Designing a minibinder against a bacterial DUF4129 domain-containing protein

An arginine on a strand of the target, a bacterial DUF4129 domain-containing protein, is the most distinctive residue of this site. Its side chain offers a binder both a positive charge to pair with and a long hydrocarbon stem to lean on.

The target sequence, possibly just one domain of the protein: MWILTTIGFFSIVQKPRQSGLTIRSRVATDLDRLRTTYLPTLSATVAGAGTDYPYRATVGREEFALALAQIARDITYANFKGEVARRHGHERERTYSKVWGVLQELEGGSS

The starting design, a 71-residue helical minibinder: MSDEEIIEKMMKEMPEVFKKKVPPGTSKDDIFDIVMDYLLEKYGKEIFDRLGQPVMERSNPLMAEYVKRNQ

That arginine is Arg56, with the target's Lys15 and Val46 in the same site, and the binder approaches with helices 2 and 3. All structures and outcomes here are computer predictions, not measurements. Each mutant is built on the best design so far and compared with it, and replacements are always in the binder.

The first mutant is D33V/D37Y, in helix 2. Asp33 forms salt bridges with the target's Lys15 and Arg56 and rests against its Thr22, while Asp37 hydrogen-bonds to target Gln18. For the binder in complex with the target, this is predicted to be a strongly affinity-reducing change. No reliable bound arrangement emerges. Losing an acid between positive side chains is a likely cause, although the bulky tyrosine may contribute.

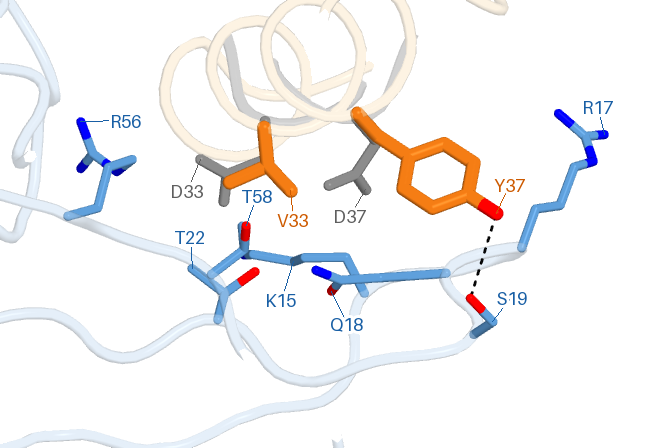
D33V/D37Y near target Lys15, Gln18 and Arg56, with old side chains in gray, new ones in orange and target residues in blue. The close-ups each come from a single predicted structure, whose polar contacts are dashed; the description keeps to bonds found in a majority of the models.

F32L/K45E changes Phe32 in helix 2, which lies against target Val46, Gly48, Thr51 and Arg56, and Lys45 in helix 3, which meets target Thr41. Given this pair, the model would expect diminished binding. It cannot place the binder with confidence. Leucine may cover less of the strand than the ring does, but the charge reversal cannot be ruled out.

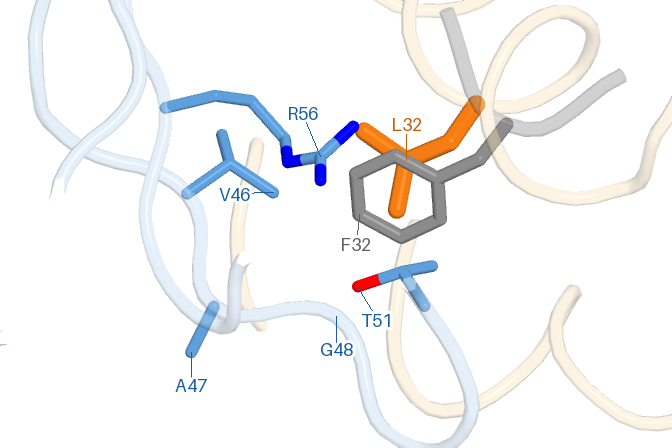
F32L beside target Val46, Gly48, Thr51 and Arg56.

In K28R/D49E, both old residues hydrogen-bond to the target's backbone, Lys28 from helix 2 to Ala49 and Asp49 from helix 3 to Ala44. Introduce these replacements and what you get is essentially no shift in predicted binding, so they are not kept. Arg28 only grazes target Gly50, and Glu49 touches Ala44 without the hydrogen bond. New contacts elsewhere, such as binder Lys45 bonding to the backbone of target Thr41, may offset the losses.

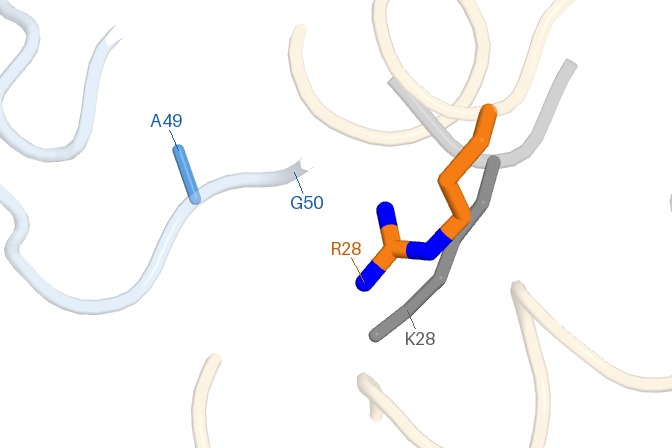
K28R with target Ala49 and Gly50.

D29Q/D49G replaces Asp49 again, together with Asp29 of helix 2, which pairs with target Lys15 and Arg56 and bonds to the backbone of target Asp52. In the modelled complex, this mutant is affinity-reducing. There is no trustworthy structure to inspect, but glutamine cannot form a salt bridge, and glycine both removes a side chain and tends to loosen a helix. Either could be responsible.

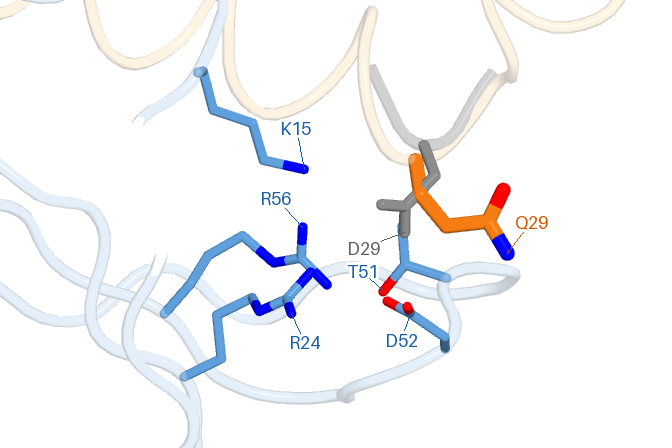
D29Q among target Lys15, Arg24, Asp52 and Arg56.

M10I/K20N sits in helix 1, where neither Met10 nor Lys20 has a lasting contact with the target. Given these replacements, the model would expect improved binding, and both are carried forward. Ile10 and Asn20 also stay clear of the target, so contacts do not explain the gain. An effect on the binder's own fold or charge is possible.

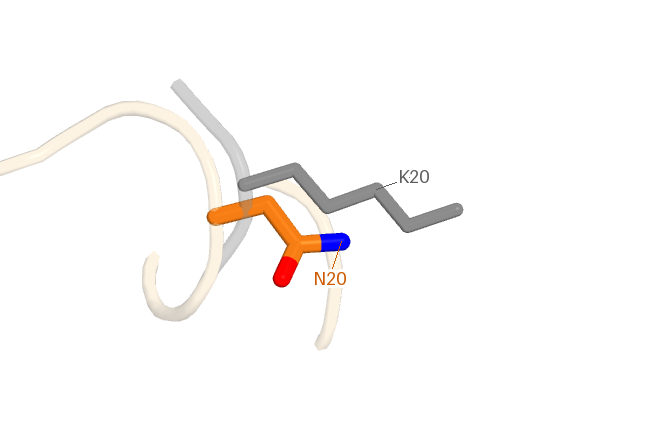
K20N, with no target residue near enough to draw.

Also in helix 1, K21L replaces a lysine that brushes target Arg17. Introduce it and you get a predicted improvement in binding, so it joins the best design so far. Leu21 makes no persistent contact, but binder Glu41 gains a hydrogen bond to target Ser19. Removing a positive charge near an arginine plausibly relieves some repulsion.

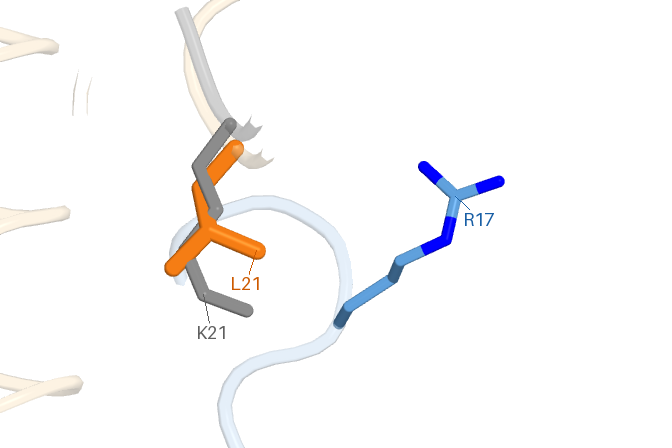
K21L and target Arg17.

D29L/D33L puts leucines in place of helix 2 aspartates. At this stage both pair with target Arg56, while Asp33 also pairs with target Lys15 and Asp29 bonds to the backbone of target Asp52. The change is computed to be sharply affinity-reducing. No dependable docking is found, probably because leucine, though similar in shape to aspartate, leaves the target's positive charges without partners.

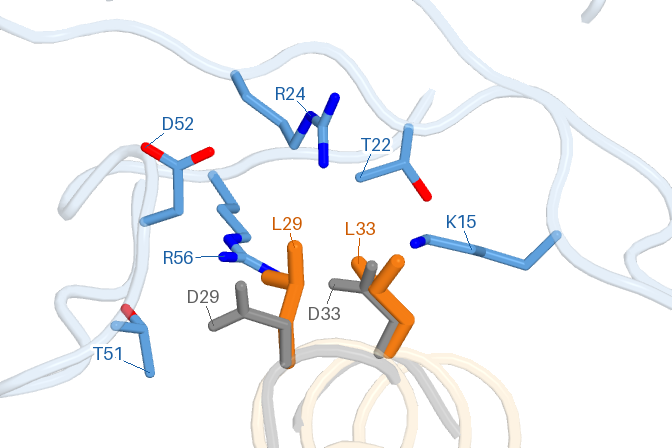
D29L/D33L overlaid on the earlier design's pose, near target Lys15, Arg24, Asp52 and Arg56.

F48H alters the helix 3 phenylalanine that rests on target Ser43 and Val46. With histidine there, the model expects greatly diminished binding. His48 only skims that stretch, and binder Met36 loses touch with target Arg56 and Ala57. A smaller, more polar ring seems a poor cover for the valine.

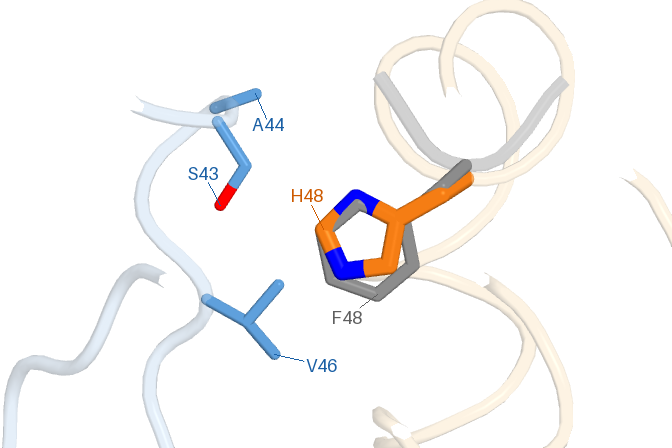
F48H next to target Ser43, Ala44 and Val46.

M36V shortens the helix 2 methionine lying across target Val46, Arg56 and Ala57. Make this replacement and you get a decline in predicted binding. Val36 reaches target Val46 and Thr58 only lightly, and hydrogen bonds from binder Asp29 and Glu41 disappear, though Asp37 gains one. Valine is probably too short here, and its branching next to the backbone suits a helix poorly.

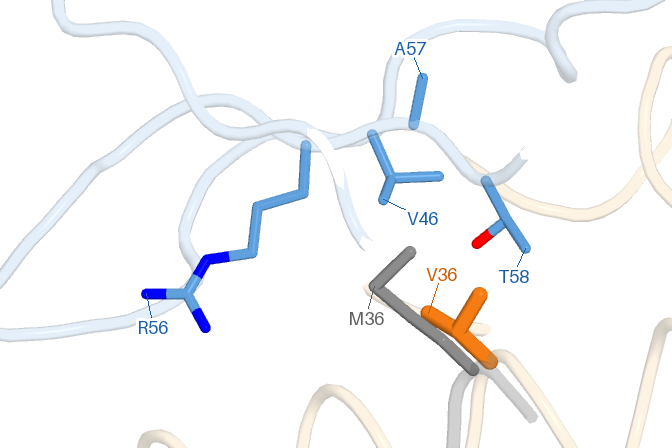
M36V with target Val46, Arg56, Ala57 and Thr58.

F48W enlarges the ring that sits on target Ser43 and Val46. For the complex, the prediction is a strongly affinity-reducing change. Trp48 still meets Val46 and even hydrogen-bonds to the backbone of target Ala44, but binder Met36 comes off Val46 and binder Phe32 off target Ala47. The bigger ring appears to disturb its neighbours' fit, at a cost the new bond does not repay.

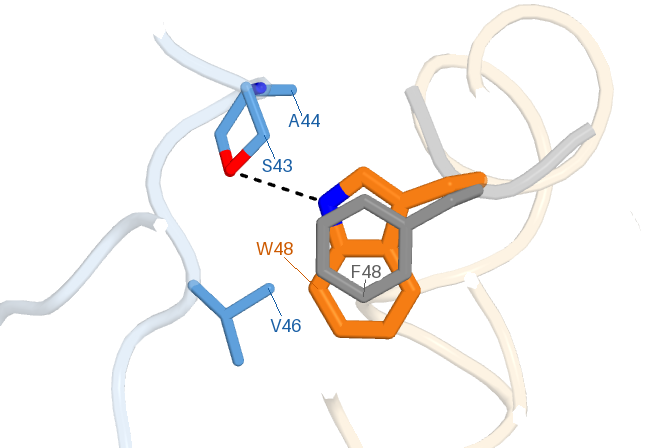
F48W alongside target Ser43, Ala44 and Val46.

Q53A removes a helix 3 amide that hydrogen-bonds to the backbone of target Ala47. Given Q53A, the model would expect more or less unaltered binding, and glutamine stays. Ala53 makes glancing contact with target Thr45 and Val46, while binder Leu40 settles against target Thr58. The lost bond may be worth little, as is common when water can take a side chain's place.

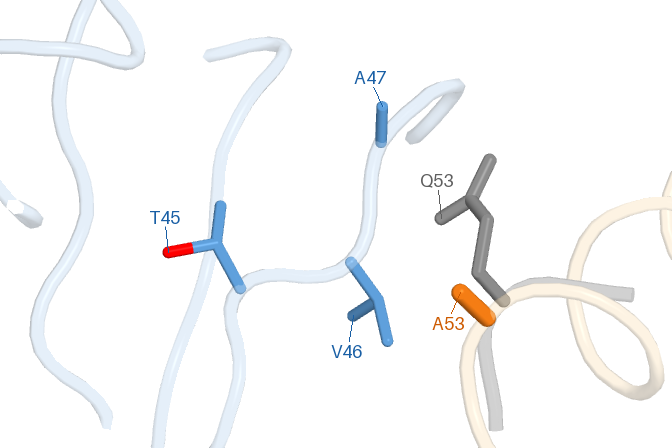
Q53A by target Thr45, Val46 and Ala47.

M36L/E57N combines a replacement of Met36, still on target Val46, Arg56 and Ala57, with one of Glu57, a helix 3 residue with no regular partner. Introduce both and predicted binding improves, making this the best design so far. Leu36 holds on to Val46 and Arg56, and Asn57 just reaches target Ala47. Binder Lys28 and Phe32 now meet target Thr51, and binder Asp33 adds a salt bridge to target Arg24. Leucine may supply the reach that valine lacks with less flexibility than methionine, but the credit cannot be divided between the replacements.

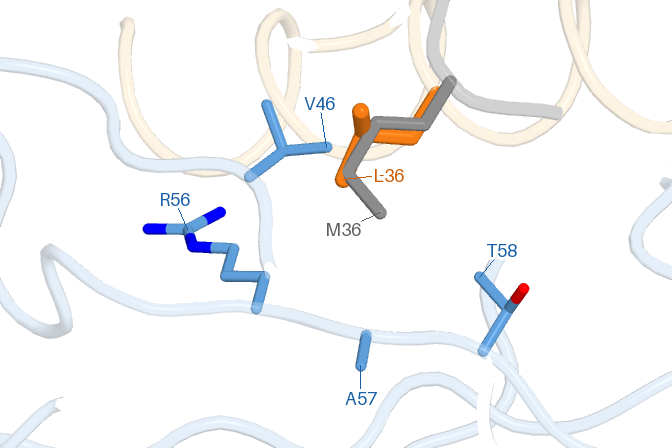
M36L facing target Val46, Arg56, Ala57 and Thr58.

K45Y/Q53N falls in helix 3, where Lys45 lightly touches target Thr41, Leu42 and Ser43, and Gln53 lies on target Val46 while bonding to the Ala47 backbone. This mutant is modelled as severely affinity-reducing. Its position on the target is uncertain, so contacts offer no explanation. The earlier tolerance of alanine at 53 casts some suspicion on the tyrosine, though asparagine could bring problems of its own.

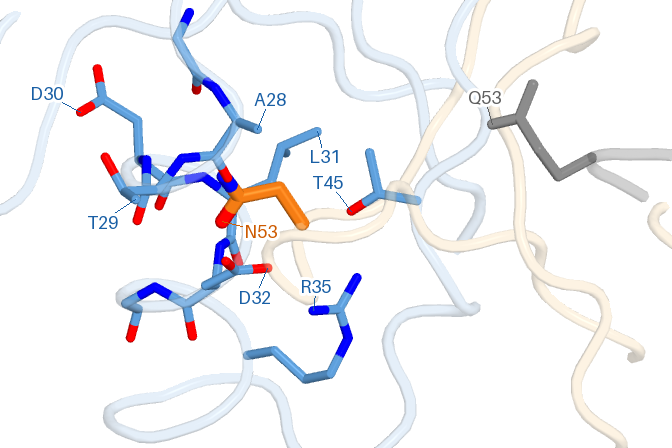
Q53N overlaid on the earlier design's pose, with target residues including Val27, Leu31, Arg35 and Thr45.

L36F/F48K changes Leu36, which contacts target Val46 and Arg56, and Phe48, which contacts target Ser43 and Val46. Here the model expects much weaker binding. It settles on no clear complex. Phenylalanine may crowd position 36, while lysine would bring a charge to a nonpolar contact.

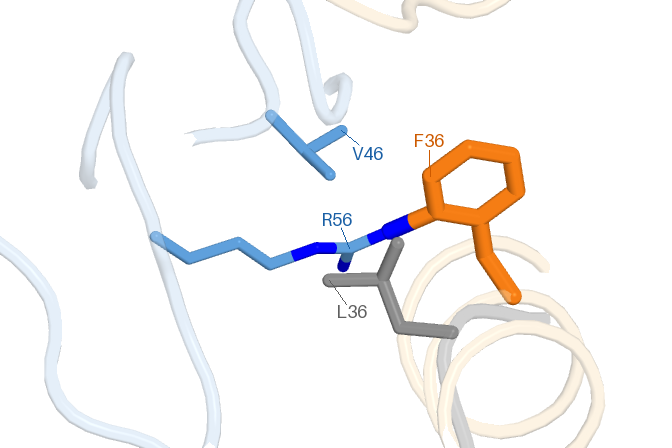
L36F with target Val46 and Arg56.

D30S/D37R replaces the helix 2 residues Asp30, salt-bridged to target Lys15, and Asp37, which leans on target Gln18. Put these in and you get a steep decline in predicted binding. No convincing placement results. Taking away acids and adding an arginine probably spoils the charge match with the target loop carrying Lys15 and Arg17.

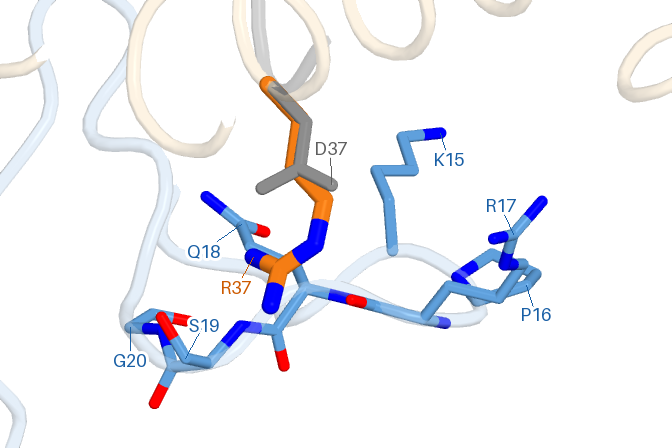
D37R overlaid on the earlier design's pose, beside target Lys15, Arg17, Gln18 and Ser19.

F48H/G52A revisits Phe48, on target Ser43 and Val46, along with Gly52, a helical turn away and in faint contact with that valine. In complex with the target, the pair is predicted to be affinity-reducing. Both new side chains touch the target only marginally, and the salt bridge from binder Asp33 to target Arg24 is among the contacts lost. Histidine is the likely cause, given its result alone. The drop is smaller this time, but the parent design differs, so that does not show a rescue by alanine.

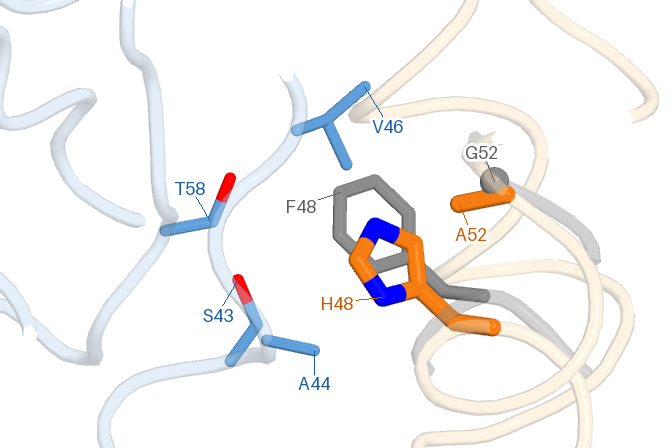
F48H/G52A near target Ser43, Ala44, Val46 and Thr58.

F32A/N60A trims Phe32, which now spans target Val46, Ala47, Gly48, Thr51 and Arg56, and Asn60 of helix 3, which bonds to the backbone of target Ala49. Given both alanines, the model would expect greatly diminished binding. Ala32 meets only Ala49, Ala60 has no stable contact, and binder Lys28 loses its hold on target Ala49 and Thr51. Losing the ring's broad coverage is a plausible main cause, though this mutant does not isolate it.

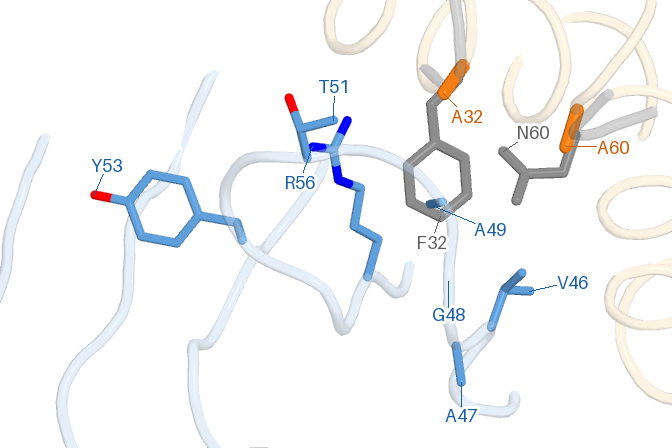
F32A/N60A with target Val46, Gly48, Ala49, Thr51 and Arg56.

T26S removes a methyl group from Thr26, in the loop before helix 2 and without sustained target contact. Introduce it and what you get is a decline in predicted binding. Ser26 does not engage the target either, yet binder Lys28 and Asp29 slip off target Thr51, and binder Asn60 loses its bond to target Ala49. The threonine may help position the start of helix 2.

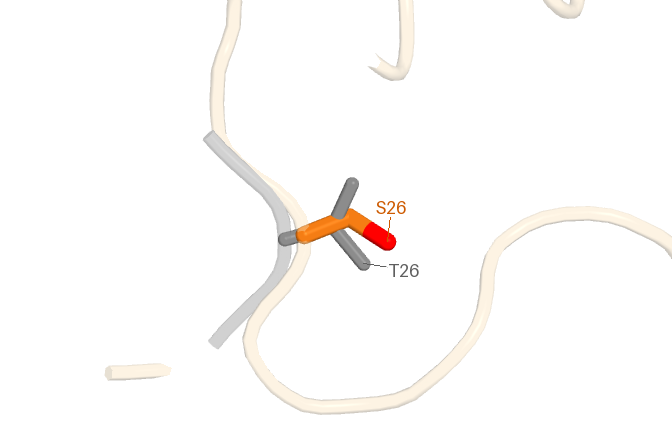
T26S, with no target residue close enough to show.

D49V replaces the helix 3 aspartate that rests on target Ala44 and hydrogen-bonds to its backbone. For the bound pair, this is computed to be a strongly affinity-reducing change. Val49 hardly reaches Ala44, and contacts rearrange as far away as binder Asp29, which gains target Arg24 but stops packing against Thr51 and Asp52. Since glutamate also loses the hydrogen bond yet is tolerated alongside K28R, charge or helix preference may matter more than the bond itself.

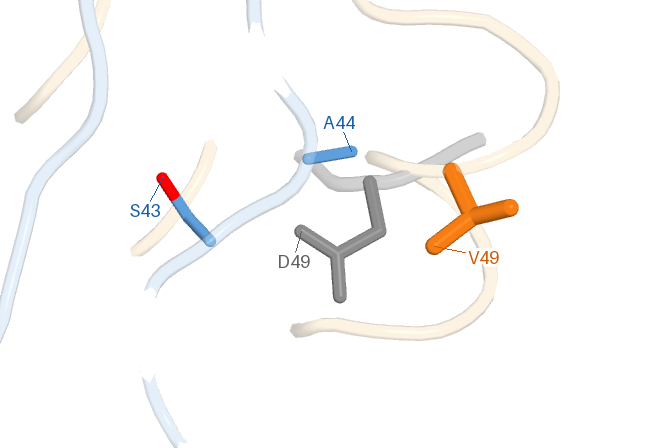
D49V beside target Ser43 and Ala44.

The best design overall carries M10I/K20N/K21L/M36L/E57N. It is predicted to bind far better than the start, with a confidently modelled interface.

Its sequence: MSDEEIIEKIMKEMPEVFKNLVPPGTSKDDIFDIVLDYLLEKYGKEIFDRLGQPVMNRSNPLMAEYVKRNQ

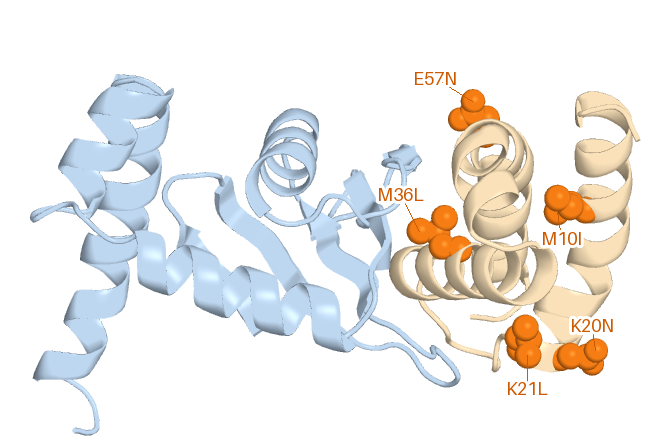
The whole final complex, with the target in pale blue, the binder in pale orange and side chains that differ from the start as orange spheres.

For this target, the predictions favor an acidic face on helix 2, with binder Asp29, Asp30 and Asp33 meeting the target's cluster of Lys15, Arg24 and Arg56, and binder Asp37 close to target Gln18. Beside it they favor closely fitted nonpolar side chains around target Val46: phenylalanine at binder positions 32 and 48, and leucine or methionine at 36. An acid at binder position 49 and threonine at 26 are worth keeping, whereas the hydrogen bond from Gln53 looks dispensable. Away from the main contacts, leucine is preferred to lysine at 21, near target Arg17, and M10I/K20N helps as a pair.

The predictions argue against making the acidic face greasy or positive, shrinking position 32, putting valine at 36 or 49, or giving position 48 a larger or more polar side chain. The advice on helix 2 acids and Phe32 rests on paired replacements, so it is less certain for any individual residue.